The target is a bacterial class I SAM-dependent methyltransferase.

Target sequence: MIELPDFEKTYDYENYFYWTSDTQRVGKLLAHYELFKIAQKSEGSIVECGVFKGASLIRFAVFRKLFPVSEQKKIIGFDSFAEFPHTEFEPDKKMRVDFVEECGEQSISTEQLMKVLAHKKCEENIELIAGDITKTIPEYLKKNPDLKISLLNLDADLYEPSVTILENFYPRLSKGGVLILDDYGVFPGETKAADDYFKDMNIEIKKFPFSSTPSYLIKE

Starting minibinder: MRYRFYASRSPSGRIRELEIYDGKRKYVFIRVSEKRRKGFMEGWLLYLKEKMSPEDYRRLLEVIRR

Predicted structure:
């Protein structure tokens, strides 16, 4: 289980982030905001597949609070909420080792994430689904056959979960809805899954000029 | 299809960003920390070796070595 920081030291943590972060970290924040605004015009839940330490899920929850609409969208997060998954896709294996060494193997737990969200008063209308994404996503659809998605953040990095997310959740993305490919061009598995899935479609995977990640597309 | 490559480098000469374009799709190999650089590059080279012709892969290696 990861260690949560001292919630009383927010100003120090904010300064440390601005002092130490690559400018692309701010670029990704801006890209997520732009994509959130686009998705707000479409029907459906906000779905985060791959939560890890919770940064993007928390970000979308904060955006909902800062920019409310009459009918608040549900946020649904899928992750192991434990150890970072293993993979059989050889190109991902070496990156997984280095990623875990740098960033740690443990995700935030569901209990910890809800504590963080409650501290921000952003915990409303959030569902967290713990387990192997390749199993929990198909199971969720059986229980929720009418699921519609306005913003789908594919943030699973690895090949196998990325295939599952695309095959199961992309069809549920509403017209005008947003697919975020958070690590397209970064992890080969996520990149391969997306390239294979969209191979015969006339679809352009886009980027904002100010941000190397994420990539995205808007469903027509 | 003919692949096109562009690399940007740190002052030490290490790849920070690698663009790969296959005529339809553009990958941007994202800047990574020094800790992730070796495994990140190795994983991408494994993937691209199977995807590219031997000639294109040799051209990629030339770009990386510069």

All structures and changes in binding described here were predicted by computation, and none was measured.

## Mutant 1: K35R/E42D

Binder K35, in a loop, lay against target E102, and E42, in the binder's first helix, rested on target K94. With K35R/E42D, the modelled interaction was essentially unchanged, so the starting sequence remained the working design. R35 still met E102, while the shorter D42 only grazed K94. Both mutations preserved charge, which may explain the tolerance.

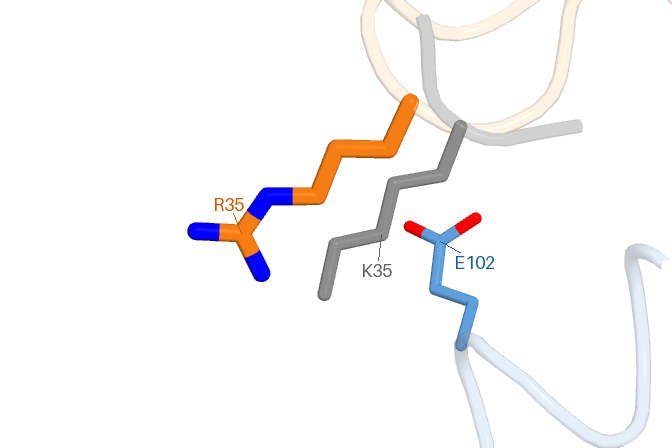
K35R beside target E102, with the old side chain gray, the new one orange and target residues blue. In every panel, a dashed line is a polar contact in that particular model; the text goes by what most predictions agree on, which may be fewer bonds.

## Mutant 2: K35N/R36S

Next to K35, binder R36 contacted target D98 and F99 and formed a salt bridge with E102. Replacing both through K35N/R36S made little difference to predicted binding, and the pair was not kept. The new side chains hardly reached the target, but binder K38 and F40 gained backbone hydrogen bonds to D98. Either these compensated, or the loop's positive charges had contributed little.

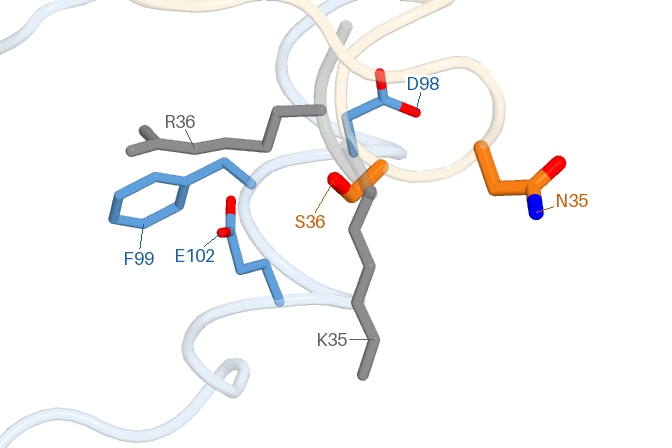
R36S and K35N with target D98, F99 and E102.

## Mutant 3: K26Q/S33N/L46E

Binder K26, on the third strand, brushed target Y184. S33 hydrogen-bonded to target E102, and the helix residue L46 lay on target E90 and P91. K26Q/S33N/L46E was computed to be neutral and was set aside. Q26 remained peripheral, and N33 lost the hydrogen bond. E46 formed a salt bridge with target K94 but sat near the negative E90, so attraction and repulsion may have offset each other.

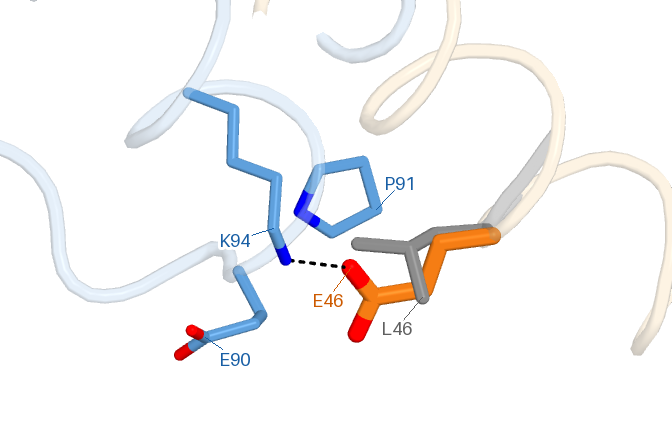
L46E with target E90, P91 and K94.

## Mutant 4: R36E/G39Q/L46W

This mutant changed binder R36, the partner of target E102; G39, whose backbone hydrogen-bonded to target D98; and L46, over target E90 and P91. The modelled interaction became much weaker, and the working design stood. No reliable bound structure emerged. Glutamate at 36 would face the acidic D98 and E102, plausibly a harsher change than the serine tolerated earlier, but added bulk at 39 or 46 could also have been responsible.

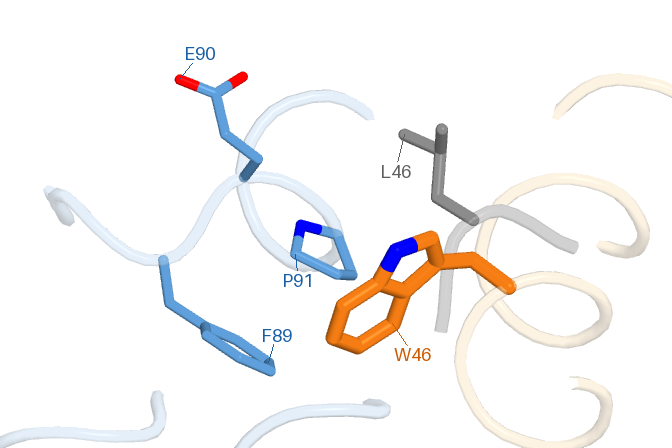
L46W with target F89, E90 and P91.

## Mutant 5: Y27F/I30V

On the third strand, binder Y27 lay against target Y184, T191 and D195, hydrogen-bonding to the last, while I30 touched target V186, S212 and T213. Y27F/I30V left predicted binding about where it had been and was not adopted. Without the hydroxyl, F27 retained only Y184. V30 kept the isoleucine's partners and added a backbone hydrogen bond to target G185, perhaps making up the loss.

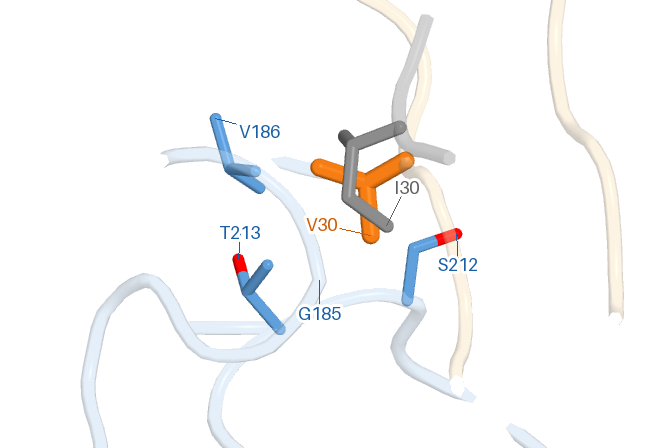
I30V with target G185, V186, S212 and T213.

## Mutant 6: E17P/F40W/E42R

Binder E17, on the second strand, skimmed target S212. In the helix, F40 sat against target M95 and V186, and E42 against K94. E17P/F40W/E42R was computed to be unfavorable and was dropped. Its placement was uncertain, leaving several possible causes: proline removes a backbone NH and can disrupt a strand, tryptophan needs more room than phenylalanine, and arginine would bring positive charge toward K94.

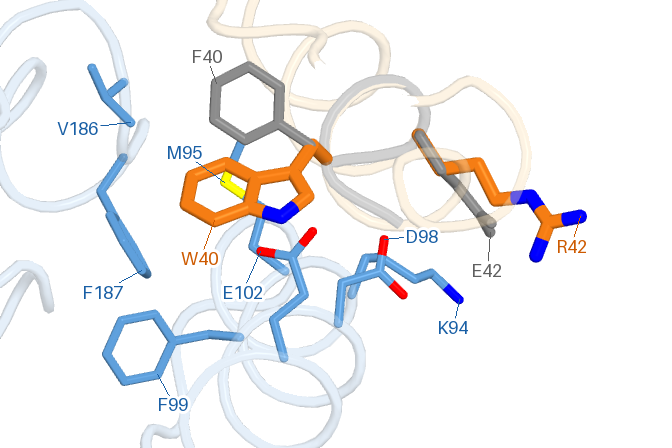
F40W and E42R with target K94, M95, D98, F99, E102, V186 and F187.

## Mutant 7: F40M/Y47R

Two aromatic residues of the binder helix were replaced: F40, on target M95 and V186, and Y47, on target P91, P188 and K192. Predicted binding weakened sharply, and the mutant was discarded. There was no dependable complex to inspect. Flat rings suit proline and other nonpolar surfaces, which flexible chains may cover less well, and R47 might also have been repelled by K192. Neither mutation was tested alone.

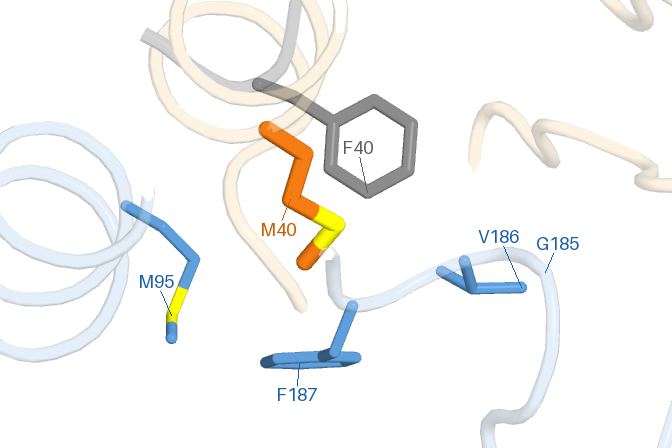
F40M with target M95, G185, V186 and F187.

## Mutant 8: F29E/G43L/Y47E

Binder F29 lightly touched target G185, and G43 lay just within reach of target P91 and P188, the prolines that Y47 also contacted. F29E/G43L/Y47E proved strongly unfavorable in the calculation and was not kept. The binder could not be placed with confidence. Losing two rings may have stripped away nonpolar contact, while leucine may have crowded the space glycine had left between the helix and the target.

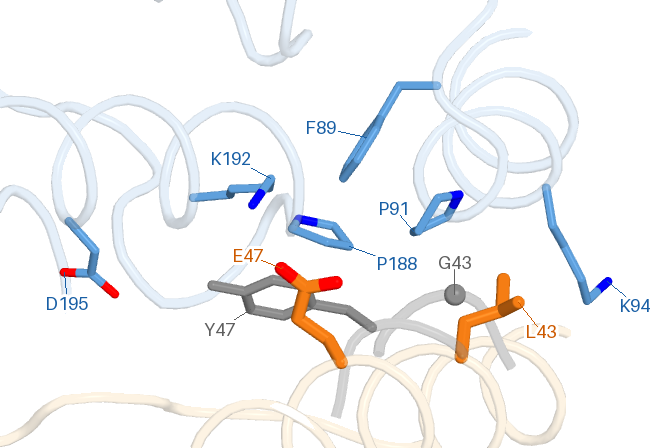
Y47E and G43L with target F89, P91, K94, P188, K192 and D195.

## Mutant 9: R31K/E42Y/W44Y

Binder R31 formed a salt bridge with target D22, and E42 touched target K94. W44 spread across target G185, V186, F187, P188 and T191 and hydrogen-bonded to the V186 backbone. R31K/E42Y/W44Y weakened the modelled interaction, so the working design stayed the same. No trustworthy arrangement was found. Tyrosine cannot reproduce tryptophan's broad surface or the position of its NH, making W44Y a reasonable suspect, though the other mutations may have contributed.

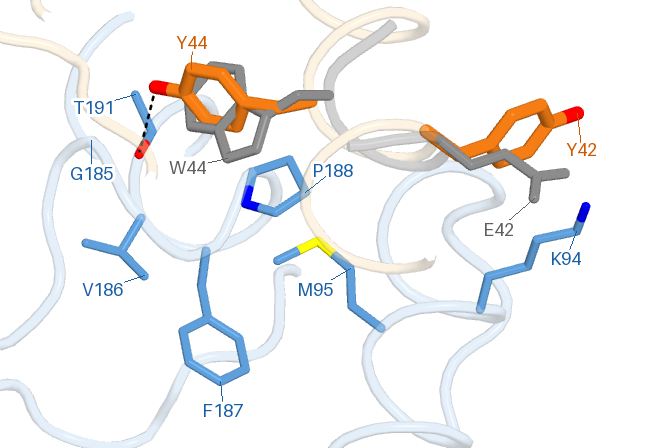
W44Y and E42Y with target K94, M95, G185, V186, F187, P188 and T191.

## Mutant 10: S8T/F29Y

Binder S8, on the first strand, had no lasting target contact, and F29 only grazed target G185. With S8T/F29Y the modelled interaction grew stronger, and this became the working design. T8 stayed out of contact. Y29 rested on target S212 and formed a backbone-to-backbone hydrogen bond with G185. Binder F40 and W44 gained contact with target D98 and M95, respectively, while R25 lost its salt bridge to target D195, and I30 left S212 and T213. Since the new bond did not involve tyrosine's hydroxyl, the benefit may have come from a small reseating of the strand, with T8's share unknown.

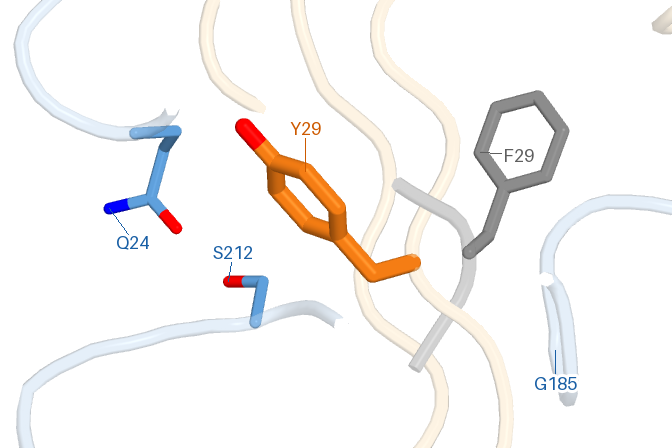
F29Y with target Q24, G185 and S212.

## Mutant 11: K26Q/S33N

In the new working design, binder K26 made only glancing contact with target K207 and S212, as S33 did with target E102. K26Q/S33N was computed to be favorable and was carried forward. Q26 hydrogen-bonded to K207 and S212, including a backbone bond to K207, and N33 hydrogen-bonded to E102. A neutral amide probably suited the neighborhood of K207 better than another lysine. These bonds had been absent in mutant 3, which carried L46E and lacked S8T/F29Y, so their formation apparently depended on the surrounding sequence.

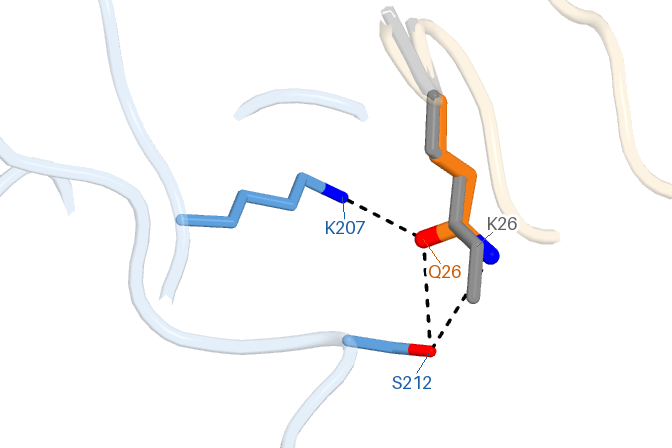
K26Q with target K207 and S212.

## Mutant 12: P11K/L46E/M52L

Binder P11 and M52 lay in loops without steady target contacts, while L46 now touched target E90, P91 and K94. Predicted binding became weaker with P11K/L46E/M52L, which was rejected. E46 formed its salt bridge to K94, but binder N33 lost its bond to target E102, and K35 lost contact with E101 and E102. K11 and L52 did not engage the target, so any effect they had was presumably indirect.

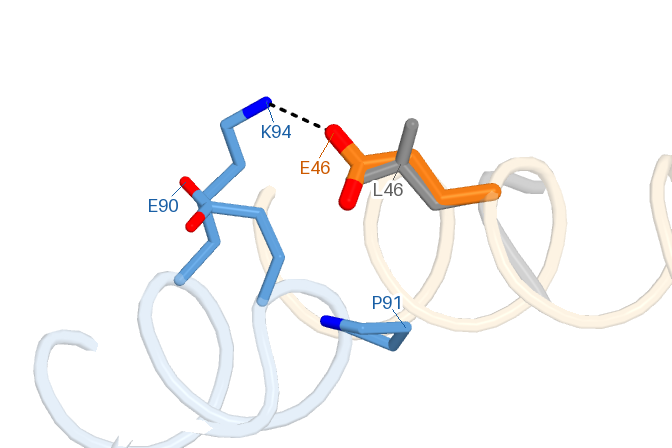
L46E with target E90, P91 and K94.

## Mutant 13: D22E/L46E

The binder's own D22, on the second strand, made no persistent target contact, and L46 again started against target E90, P91 and K94. The combination D22E/L46E was computed to be unfavorable and was left behind. E46 bridged to K94 and touched P91, but no longer rested on the nearby, like-charged E90. Binder E42 lost K94, and K35 lost target E101. The helix glutamates may have competed for one lysine, although the contacts did not settle the cause.

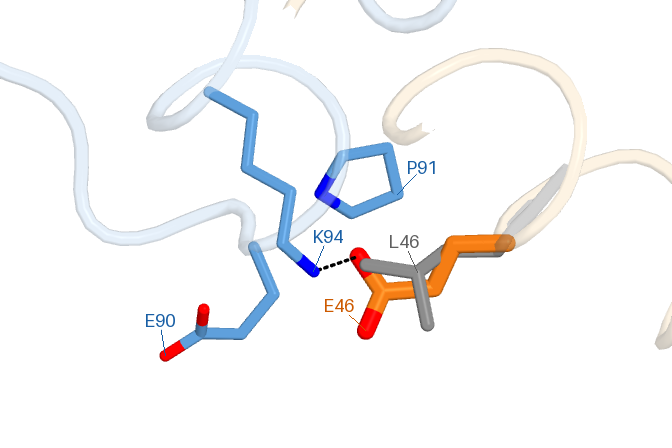
L46E with target E90, P91 and K94.

## Mutant 14: Y27L/W44T

Binder Y27 lay on target Y184 and T191 and hydrogen-bonded to D195. W44 covered target M95, G185 through P188, and T191. After Y27L/W44T, the modelled interaction was far weaker, and the working design was retained. The prediction gave no convincing bound position. Threonine would leave much of the tryptophan's site empty, and leucine would remove the ring that even F27 had kept against Y184. Either loss could have mattered.

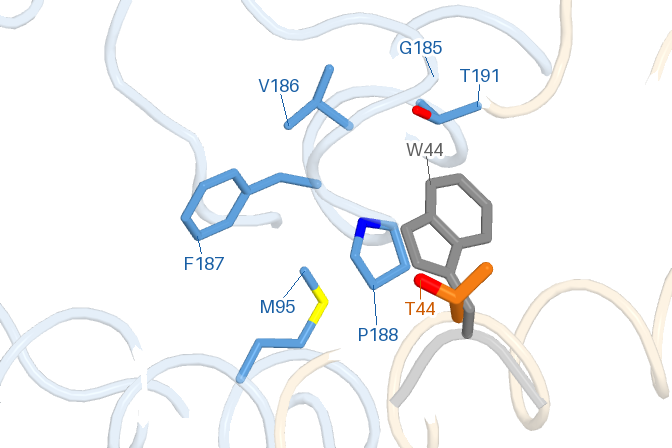
W44T, with the mutant overlaid on the earlier design's pose, beside target M95, G185, V186, F187, P188 and T191.

## Mutant 15: K35N/G43E

Binder K35 rested on target E101 and E102, while G43 sat close to target P91, K94, M95 and P188 with little contact. K35N/G43E was computed to be highly unfavorable and went no further. N35 lost touch with the target, and E43 pressed against P91, K94 and M95. Hydrogen bonds from binder Q26, N33 and G39 to target S212, E102 and D98, respectively, disappeared. Because K35N had been tolerated in mutant 2, the likelier cause was a side chain at 43 pushing the helix out of place.

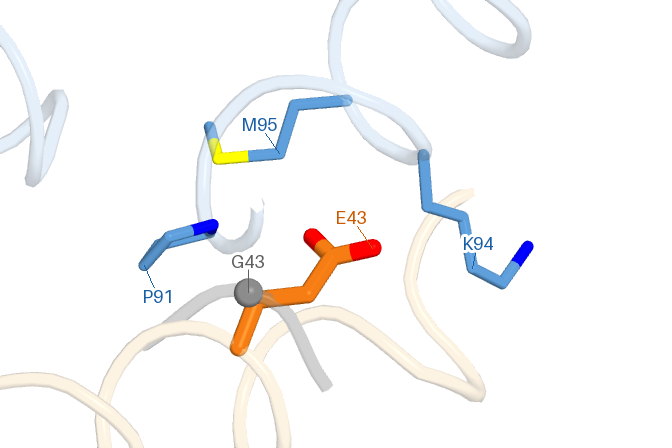
G43E with target P91, K94 and M95.

## Mutant 16: R25E/G39D/F40K

Binder R25 hydrogen-bonded to target Y184, and the backbones of G39 and F40 to target D98. F40 also contacted M95, D98, F99 and F187. R25E/G39D/F40K greatly weakened predicted binding and was not adopted. E25 lay near the like-charged target E204, D39 touched K94, and K40 retained only M95. Binder Q26 lost its hydrogen bonds. New salt bridges from binder R36 to target E101 and from E42 to K94 apparently could not repay the lost ring contacts and hydrogen bonds.

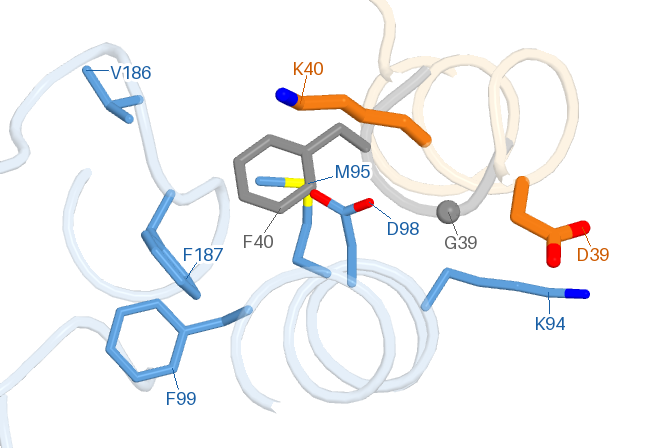
F40K and G39D with target K94, M95, D98, F99, V186 and F187.

## Mutant 17: V32L/M41I/L46E

Binder V32, on the third strand, and M41, in the helix, had no stable target contacts, whereas L46 lay on target E90, P91 and K94. V32L/M41I/L46E strengthened the modelled interaction and became the working design. E46 contacted E90 and P91 and bridged to K94. Binder I30 and R31 gained contact with target V186 and D22, respectively, while F40 lost F99. L32 and I41 remained off the interface but may have adjusted the binder's internal packing. The salt bridge alone could not explain the gain, since it had also appeared in neutral and unfavorable mutants.

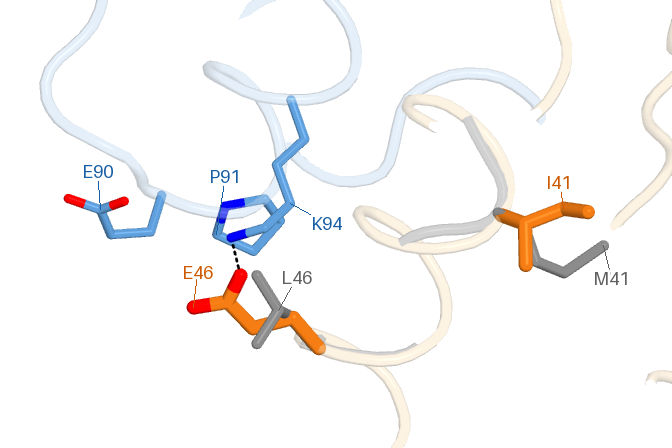
L46E and M41I with target E90, P91 and K94.

## The resulting design

The best design overall carried S8T/K26Q/F29Y/V32L/S33N/M41I/L46E. Its interface was predicted with confidence, and its modelled interaction was much stronger than that of the starting design.

Final sequence: MRYRFYATRSPSGRIRELEIYDGKRQYVYIRLNEKRRKGFIEGWLEYLKEKMSPEDYRRLLEVIRR

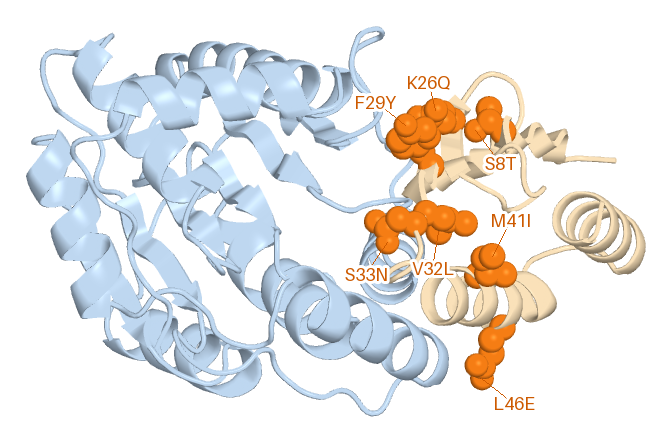
The final complex, with the target pale blue, the binder pale orange and side chains differing from the start shown as orange spheres.

## What the predictions favor

Because mutations came in groups, these preferences are inferences. On the binder helix, the predictions favor large aromatic residues: F40 against target M95 and F187, W44 across G185 through P188, and Y47 against P91, P188 and K192. Glycine is preferred at 39 and 43, where the helix runs close to the target. Every mutant that altered any of these positions had weaker predicted binding.

On the binder's third strand, they favor a ring at 27 against target Y184, tyrosine at 29 with its backbone bonded to G185, and glutamine at 26 beside K207 and S212. Position 30 accepted isoleucine or valine near V186, and R31 paired with target D22.

The polar edge was more forgiving. Binder N33, K35 and R36 met target E102, though small neutral residues were tolerated at 35 and 36. An acid at 42 suited target K94, while the value of one at 46 depended on the accompanying mutations. The predictions argue against negative charge at binder 25 or 36, against filling the glycine positions, and against trading aromatic contacts for charged side chains.